Swapping residues in a nanobody against oxaloacetate tautomerase

The target was oxaloacetate tautomerase from Diprioninae.

Target sequence: MCSAAARVYRVKSASLDDSTTRTPTCSKVRSNPEEIPALYKDIKQETTLGVIIGTKCKSVEVKRAMNYVMGYCVAQDLTAVDQLIEAREKCQPWTLAKCFDTSCPVTRFIPYDALKDPQNAMLWCIVNGGPRQHANTKEMIRTIPELISFISKFMTLEKYDLILTGSPPYSGLIYPGDVIEFGIDDITSAVFSVDTE

Starting nanobody, numbered sequentially along its chain: QVQLQESGGGLVQAGGSLRLSCAASGSISSFRTLGWYRQAPGKQRELVAVIAGDRPFYADSVKGRFTISRDNAKNTVYLQMDSLRPEDTAVYYCNAIRVGREMDQYWGQGTQVTVSS

Here is the predicted structure of the unmutated complex.
Amino acid sequence: MCSAAARVYRVKSASLDDSTTRTPTCSKVRSNPEEIPALYKDIKQETTLGVIIGTKCKSVEVKRAMNYVMGYCVAQDLTAVDQLIEAREKCQPWTLAKCFDTSCPVTRFIPYDALKDPQNAMLWCIVNGGPRQHANTKEMIRTIPELISFISKFMTLEKYDLILTGSPPYSGLIYPGDVIEFGIDDITSAVFSVDTE
Amino acid sequence: QVQLQESGGGLVQAGGSLRLSCAASGSISSFRTLGWYRQAPGKQRELVAVIAGDRPFYADSVKGRFTISRDNAKNTVYLQMDSLRPEDTAVYYCNAIRVGREMDQYWGQGTQVTVSS
Repeated sequence: MCSAAARVYRVKSASLDDSTTRTPTCSKVRSNPEEIPALYKDIKQETTLGVIIGTKCKSVEVKRAMNYVMGYCVAQDLTAVDQLIEAREKCQPWTLAKCFDTSCPVTRFIPYDALKDPQNAMLWCIVNGGPRQHANTKEMIRTIPELISFISKFMTLEKYDLILTGSPPYSGLIYPGDVIEFGIDDITSAVFSVDTE
Repeated sequence: QVQLQESGGGLVQAGGSLRLSCAASGSISSFRTLGWYRQAPGKQRELVAVIAGDRPFYADSVKGRFTISRDNAKNTVYLQMDSLRPEDTAVYYCNAIRVGREMDQYWGQGTQVTVSS
């Protein structure tokens, strides 16, 4: 069951920049990183299916929503829990807990046709060799077309927008030195470690 | 299904070396995660080393001394243990996880490693 609210990242023009130079267009989203920085003490991980928009759209009908999708990825929606506590104590904005570099590690791109039924696929996460999450996307409260239709009423979706659709139960903390592997079905996966200081 | 059998444990003096082997009854090429865990008397089972895909990872207590490897052709996972210390004394367990549409986890029966002073 996916319980987290959907989140949208705007990933501009990555294909043009990636072909010639490494110019980050969104410092939060990183494809297939080996390590994430240990800048924060406690990080919460949430495995989620990402949906990548392929065609600009606004106010789309549910039955047409999937026509605007170019493909998918699997993401970790990371939260720096210690930064939430610090911001609250100092009466500061809470966005730093979600806006740090590499706060959204992703797998490589999954073309639209490589994931035949994104509403019937197994999201999974293993931490330090132990199973943490394993749940079917059919348990999503809102389907992908419903989510796209809903979001597109309030904001124009642009090509390369990444929509995070929510995480299965049993998300949890990760610590420096932890090894996180996550993926979908037998299609793709990624692995990273949390860097030690 | 798949059965895992550890071997190579035994008694060794501190500073010595052992190589543990974990033989699988079937192909290990489909397993995303292969690992070694250990459990000392009165303690909880703890991670020693894991291969996730092609990337090895180690607990801090063994980093630099232990090396995990896999041989898909022989369906075997190895743990090379060098510079052994008395605190490395434990039963060592092999673990394999195949994850995708299904999640299958297999454990061996364990092999005793004893490091004397």

All structures and effects of sequence changes described here were predicted by computer, not measured.

The first variant changed phenylalanine 57 to tyrosine and glycine 100 to phenylalanine, and it ranked far lower than the starting sequence. In CDR2, Tyr57 still lay against the target's Val179 and Val191, giving up Ser193 but hydrogen bonding to the Val191 backbone. In CDR3, Phe100 lost the backbone hydrogen bond that glycine had made to the target's His134. The salt bridge from the binder's Arg32 to the target's Glu181 also disappeared. Either swap could have been responsible.

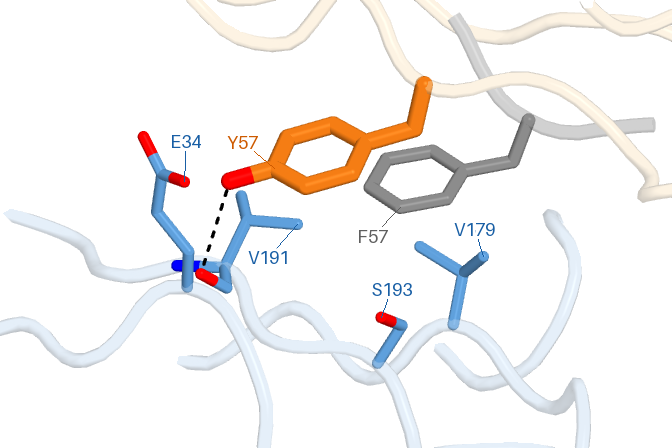
Phenylalanine 57 to tyrosine near the target's Val179, Val191 and Ser193, with the old side chain gray, the new one orange and target residues blue. Only one of the repeated predictions is pictured each time, with dashes for its possible hydrogen bonds; only those that persist from model to model count as bonds in the text.

Changing glycine 53 to tyrosine together with methionine 103 to serine had a negative predicted effect. Gly53 in CDR2 had only brushed the target's Glu181, and the tyrosine found no lasting partner. Met103 in CDR3 had rested on the target's Pro131 and His134, whereas the short, polar serine reached only His134. Losing that nonpolar cover may have contributed, though the swaps were not separated.

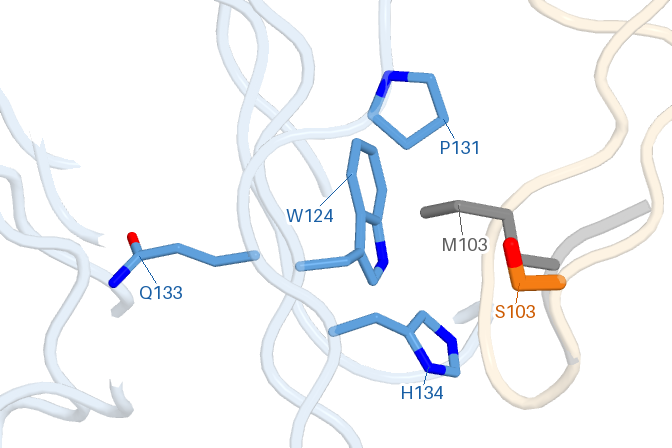
Methionine 103 to serine, with the target's Trp124, Pro131, Gln133 and His134.

Arginine 32 to aspartate, paired with glutamine 105 to valine, was predicted to be very harmful. Arg32 in CDR1 had formed a salt bridge with the target's Glu181 and a hydrogen bond to Ser189, while Gln105 in CDR3 had lain against the target's Pro131. The variant could not be placed reliably, so its contacts are unknown. Putting an acid beside Glu181 is a plausible cause, but the valine may also have mattered.

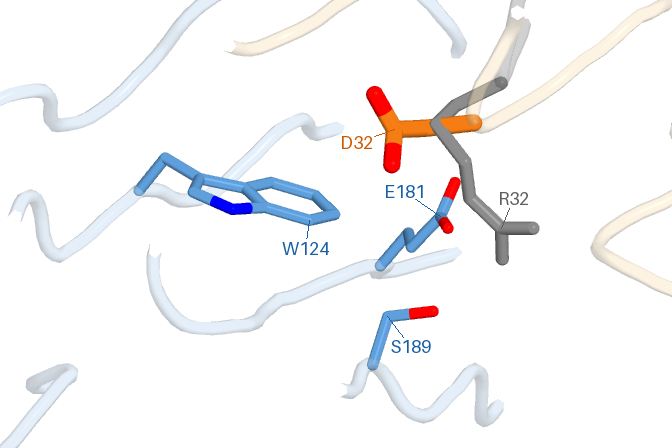
Arginine 32 to aspartate, with the target's Trp124, Glu181 and Ser189.

A variant with phenylalanine 57 to isoleucine and methionine 103 to leucine ranked higher. Ile57 kept the target's Val179 and exchanged Val191 and Ser193 for Asn128, while Leu103 held on to Pro131 and His134. The binder's Arg32 gained packing against the target's Trp124 and Ile126. Its Thr33 switched its hydrogen bond from the target's Glu181 to the Gly129 backbone, and framework Tyr37 lost its bonds to that loop. Branched hydrophobic side chains may fit these surfaces more snugly, although neither swap can be credited alone. Both were carried forward in the new parent sequence.

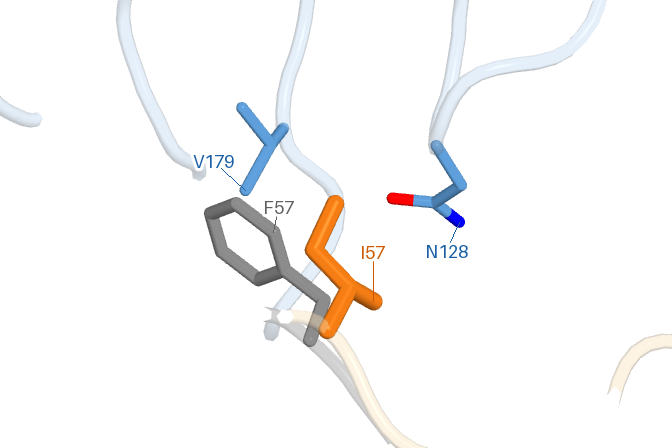
Phenylalanine 57 to isoleucine beside the target's Asn128 and Val179, with the old binder overlaid on the new pose.

The predicted effect of valine 99 to tryptophan was strongly negative. This CDR3 valine had sat on Trp124 and Ile126, a hydrophobic patch on a target strand. Tryptophan kept Trp124 but touched Ser189 in place of Ile126, and the binder's Arg32 stopped packing against the target's Ile126 and Glu181. The large ring probably crowded a space that the two binder residues had shared.

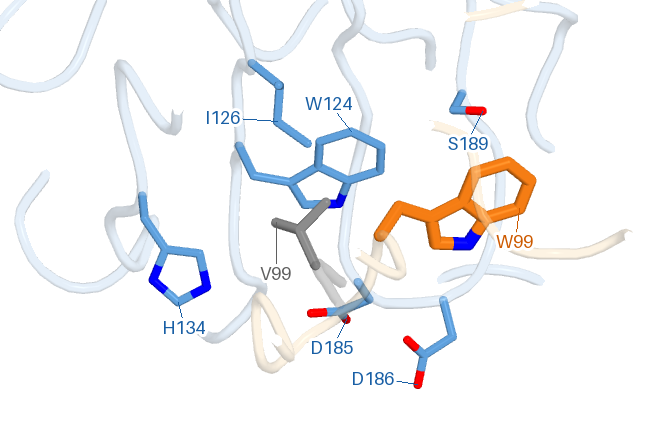
Valine 99 to tryptophan, with target residues including Trp124, Ile126 and Ser189.

Valine 50 to aspartate, combined with leucine 103 back to methionine, ranked far below the parent sequence. The nanobody adopted a different pose, with Met103 against the target's Gly54, Tyr68, Val69 and Met70. Val50 in CDR2 had grazed the target's Asn128 and Gly129, whereas Asp50 only skimmed Asn67. Methionine had been compatible with the original site, so suspicion falls on the aspartate, whose charge would be costly to shield from water.

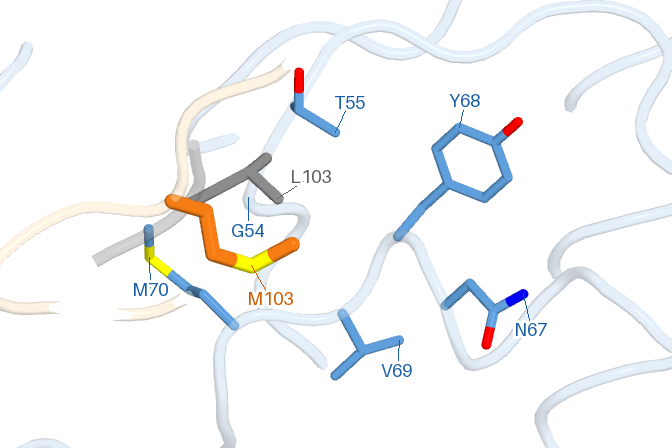
Leucine 103 to methionine near the target's Gly54, Tyr68, Val69 and Met70, with the old binder overlaid on the new pose.

Swapping isoleucine 97 to alanine and leucine 103 to lysine was predicted to do substantial harm. Both CDR3 residues had pressed on the target's Pro131. Alanine made no stable contact and lysine retained only His134, although the binder's Val99 picked up the proline. A proline ring offers a nonpolar face, which a very short side chain and a charged one probably covered poorly.

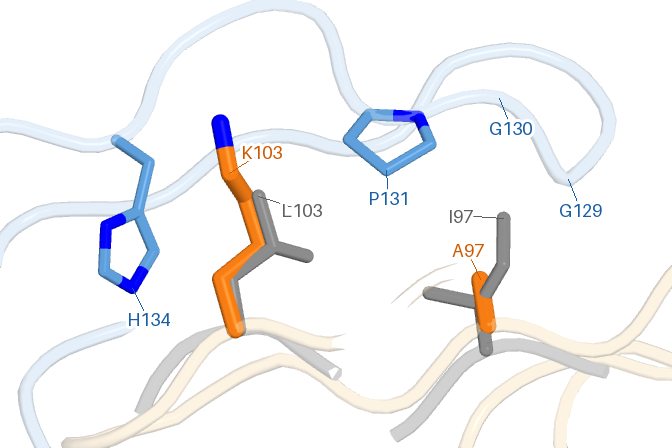
Isoleucine 97 to alanine and leucine 103 to lysine, with the target's Gly129, Gly130, Pro131 and His134.

With glycine 53 to valine and glycine 100 to alanine, the design ranked lower. Val53 added packing against the target's Glu181 and Val191. Ala100 preserved the backbone bond to the target's His134 and leaned on Asp186, but the binder's neighboring Arg101 lost its own backbone bond to that aspartate. Even small side chains may have disturbed the loops at one or both positions.

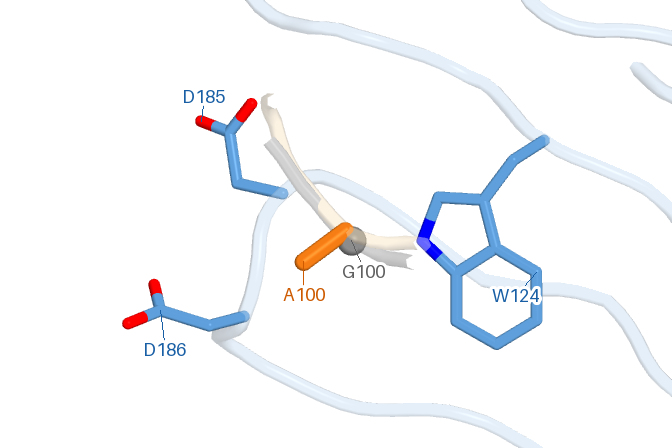
Glycine 100 to alanine, with the target's Trp124, Asp185 and Asp186.

Glutamate 102 to asparagine was predicted to be harmless, ranking about level with the parent sequence. Both side chains made only glancing contact with the target's His134, suggesting that the negative charge at this CDR3 position mattered little. The parent sequence kept its glutamate.

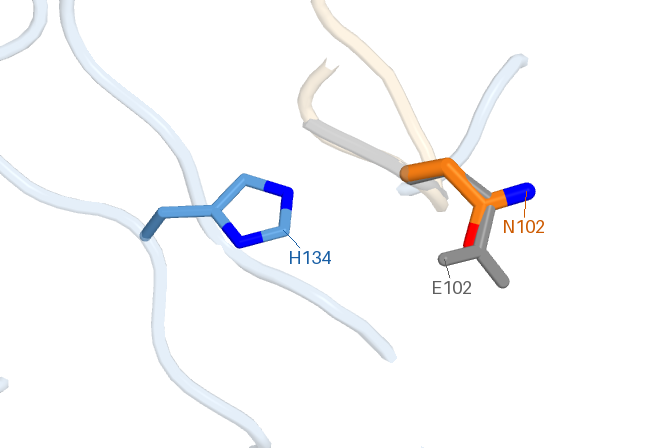
Glutamate 102 to asparagine beside the target's His134.

Aspartate 54 to glycine had a positive predicted effect. Neither residue at this CDR2 position touched the target consistently. Next door, however, the backbone of Gly53 gained a hydrogen bond to the target's Glu181, while the binder's Arg55 lost one to the target's Ser193. Glycine may have let the loop turn more easily, and removing an acid may have eased its approach to Glu181. Gly54 joined Ile57 and Leu103 in the parent sequence.

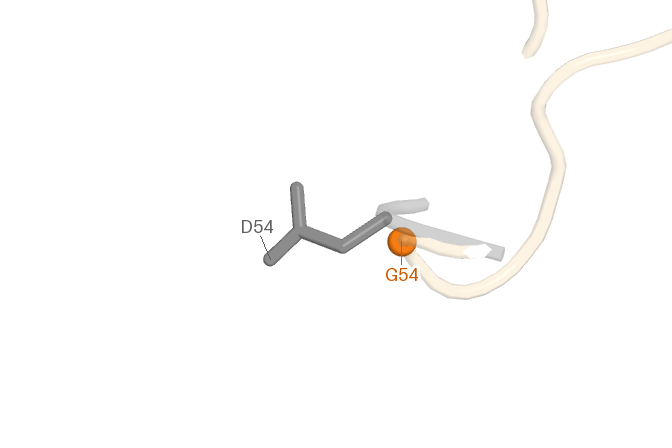
Aspartate 54 to glycine, with no target residue near enough to be drawn.

Changing glutamate 102 to glycine lowered the ranking. The position traded a faint contact with the target's His134 for one with Met122. More tellingly, the binder's Gly100 lost its bond to the target's His134, and Val99 came off the target's Ile126. Since asparagine had been tolerated, the likely problem was a looser CDR3 backbone rather than the missing charge.

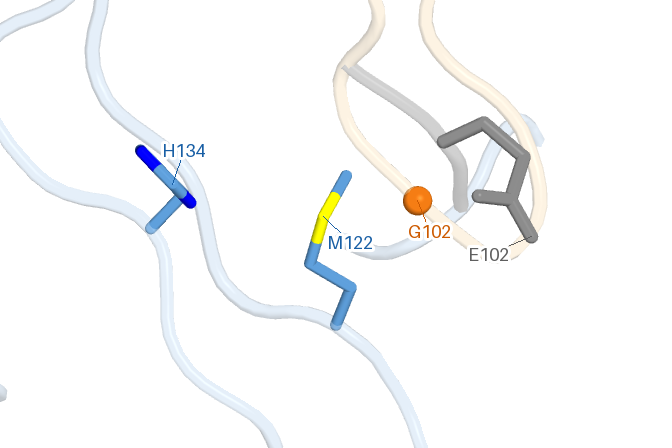
Glutamate 102 to glycine, with the target's Met122 and His134.

Glycine 100 to leucine was predicted to be strongly harmful. Leucine lay against the target's Asp186, a poor partner for a greasy side chain, and the backbone bond to His134 was gone. The binder's Thr33 also lost its bond to the target's Gly129, and Ile57 left the target's Asn128. Making room for leucine seems to have disturbed all three binding loops.

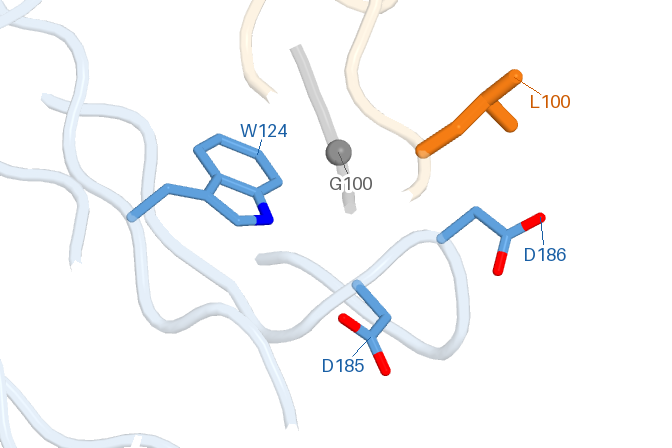
Glycine 100 to leucine, with the target's Trp124, Asp185 and Asp186.

The variant carrying glutamine 105 to alanine ranked much lower. Glutamine had only grazed the target's Pro131 in this parent sequence, while alanine settled against it and the pose shifted. The binder's Tyr37 bonded to the backbone of the target's Asn128 and Gly129, Thr33 lost its hold there, and the Arg32 salt bridge to the target's Glu181 broke. Glutamine's own light contact does not explain so large an effect, though it may have helped set the angle of approach.

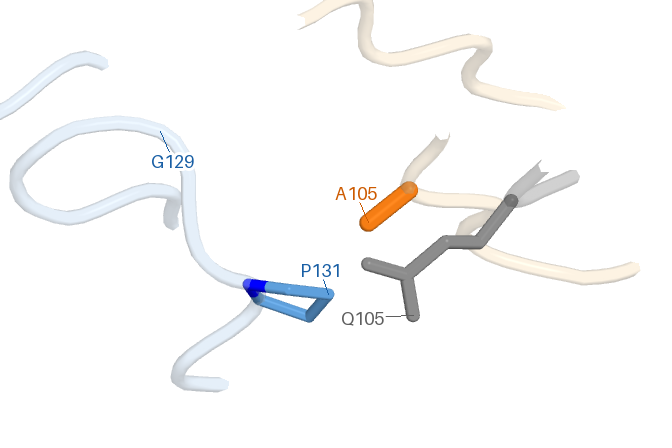
Glutamine 105 to alanine, with the target's Gly129 and Pro131.

For glycine 53 to leucine, the predicted effect was sharply negative. Leucine packed against the target's Glu181 and Val191, as valine had, but the backbone bond to Glu181 was lost. So was the bond from the binder's Arg32 to the target's Ser189. A close backbone approach appears to have been worth more here than added hydrophobic contact.

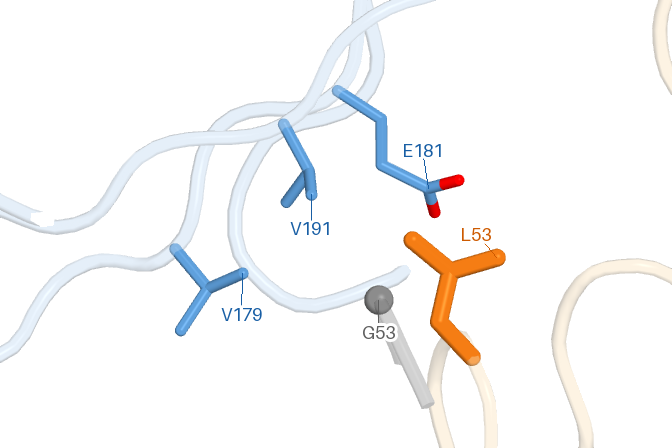
Glycine 53 to leucine, with the target's Val179, Glu181 and Val191.

Arginine 55 to glutamate, together with glutamine 105 to alanine, ranked far lower than the parent sequence. Arg55 in CDR2 had skimmed the target's Val179 and Ser193, and glutamate made no persistent contact. Ala105 again sat on the target's Pro131 in a shifted pose, and the binder's Thr33 and Gly53 lost their bonds to the target. Because Ala105 alone had already caused a large drop, this says little about the charge reversal.

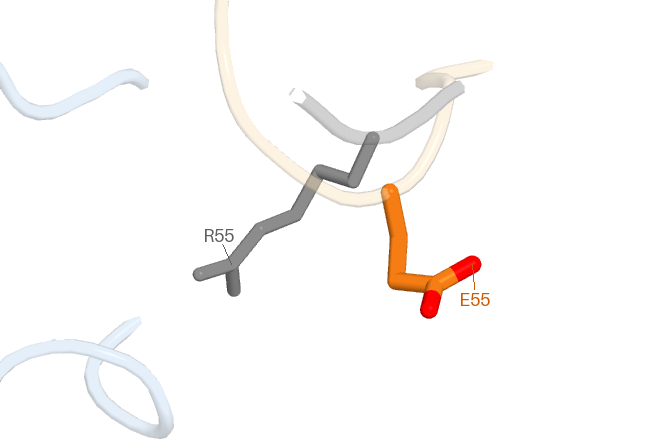
Arginine 55 to glutamate, with the old binder overlaid on the new pose and no target residue near enough to be drawn.

Glycine 100 to phenylalanine, on its own, was predicted to be very harmful. The ring only brushed the target's Met122, Asp185 and Asp186, and the backbone bond to His134 vanished. As with leucine, the binder's Thr33 and Ile57 lost contacts with the target's Gly129 and Asn128. This position apparently lacked room for bulk, which could also account for the first variant's result.

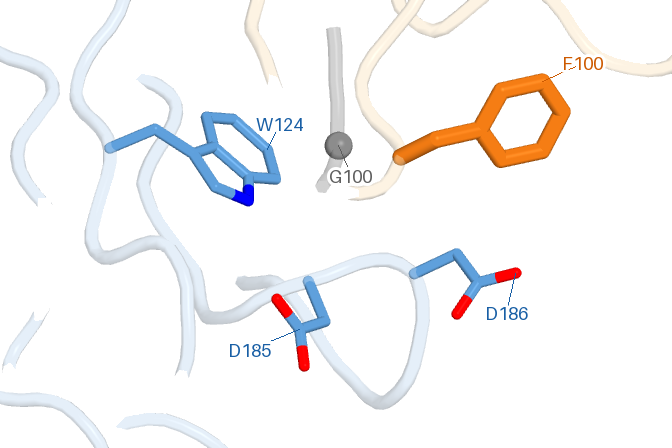
Glycine 100 to phenylalanine, with the target's Trp124, Asp185 and Asp186.

The best design overall carried aspartate 54 to glycine, phenylalanine 57 to isoleucine and methionine 103 to leucine. It ranked far above the start, and its interface was predicted with confidence.

Final sequence: QVQLQESGGGLVQAGGSLRLSCAASGSISSFRTLGWYRQAPGKQRELVAVIAGGRPIYADSVKGRFTISRDNAKNTVYLQMDSLRPEDTAVYYCNAIRVGRELDQYWGQGTQVTVSS

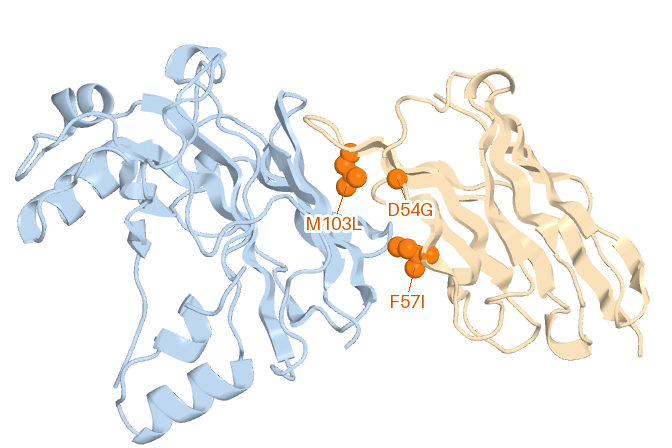
The final complex, with the target pale blue, the binder pale orange and the side chains that differ from the start as orange spheres.

The predictions favor a binder that covers this target's nonpolar patches with moderately sized, branched side chains. Val99 sat on the target's Trp124 and Ile126, Ile97 and Leu103 on its Pro131, and Ile57 against its Val179 and Asn128. Arginines met the target's acids, with Arg32 paired to Glu181 and Arg101 to Asp185, while the binder's Thr33 bonded to the target's Gly129 backbone. Arg101 and Thr33 were never swapped, so their importance rests on modelled contacts alone.

The predictions also favor glycine at binder positions 53 and 100, where the backbone itself bonded to the target's Glu181 and His134, and at 54, where it seemed to help CDR2 settle. Position 102 accepted glutamate or asparagine, and 105 did best as glutamine. The clearest things to avoid are bulk at 53, 99 and 100, glycine at 102 and alanine at 105. On the weaker evidence of paired swaps, the predictions also discourage acids at 32 and 50, and small or charged replacements for the hydrophobic side chains at 97 and 103.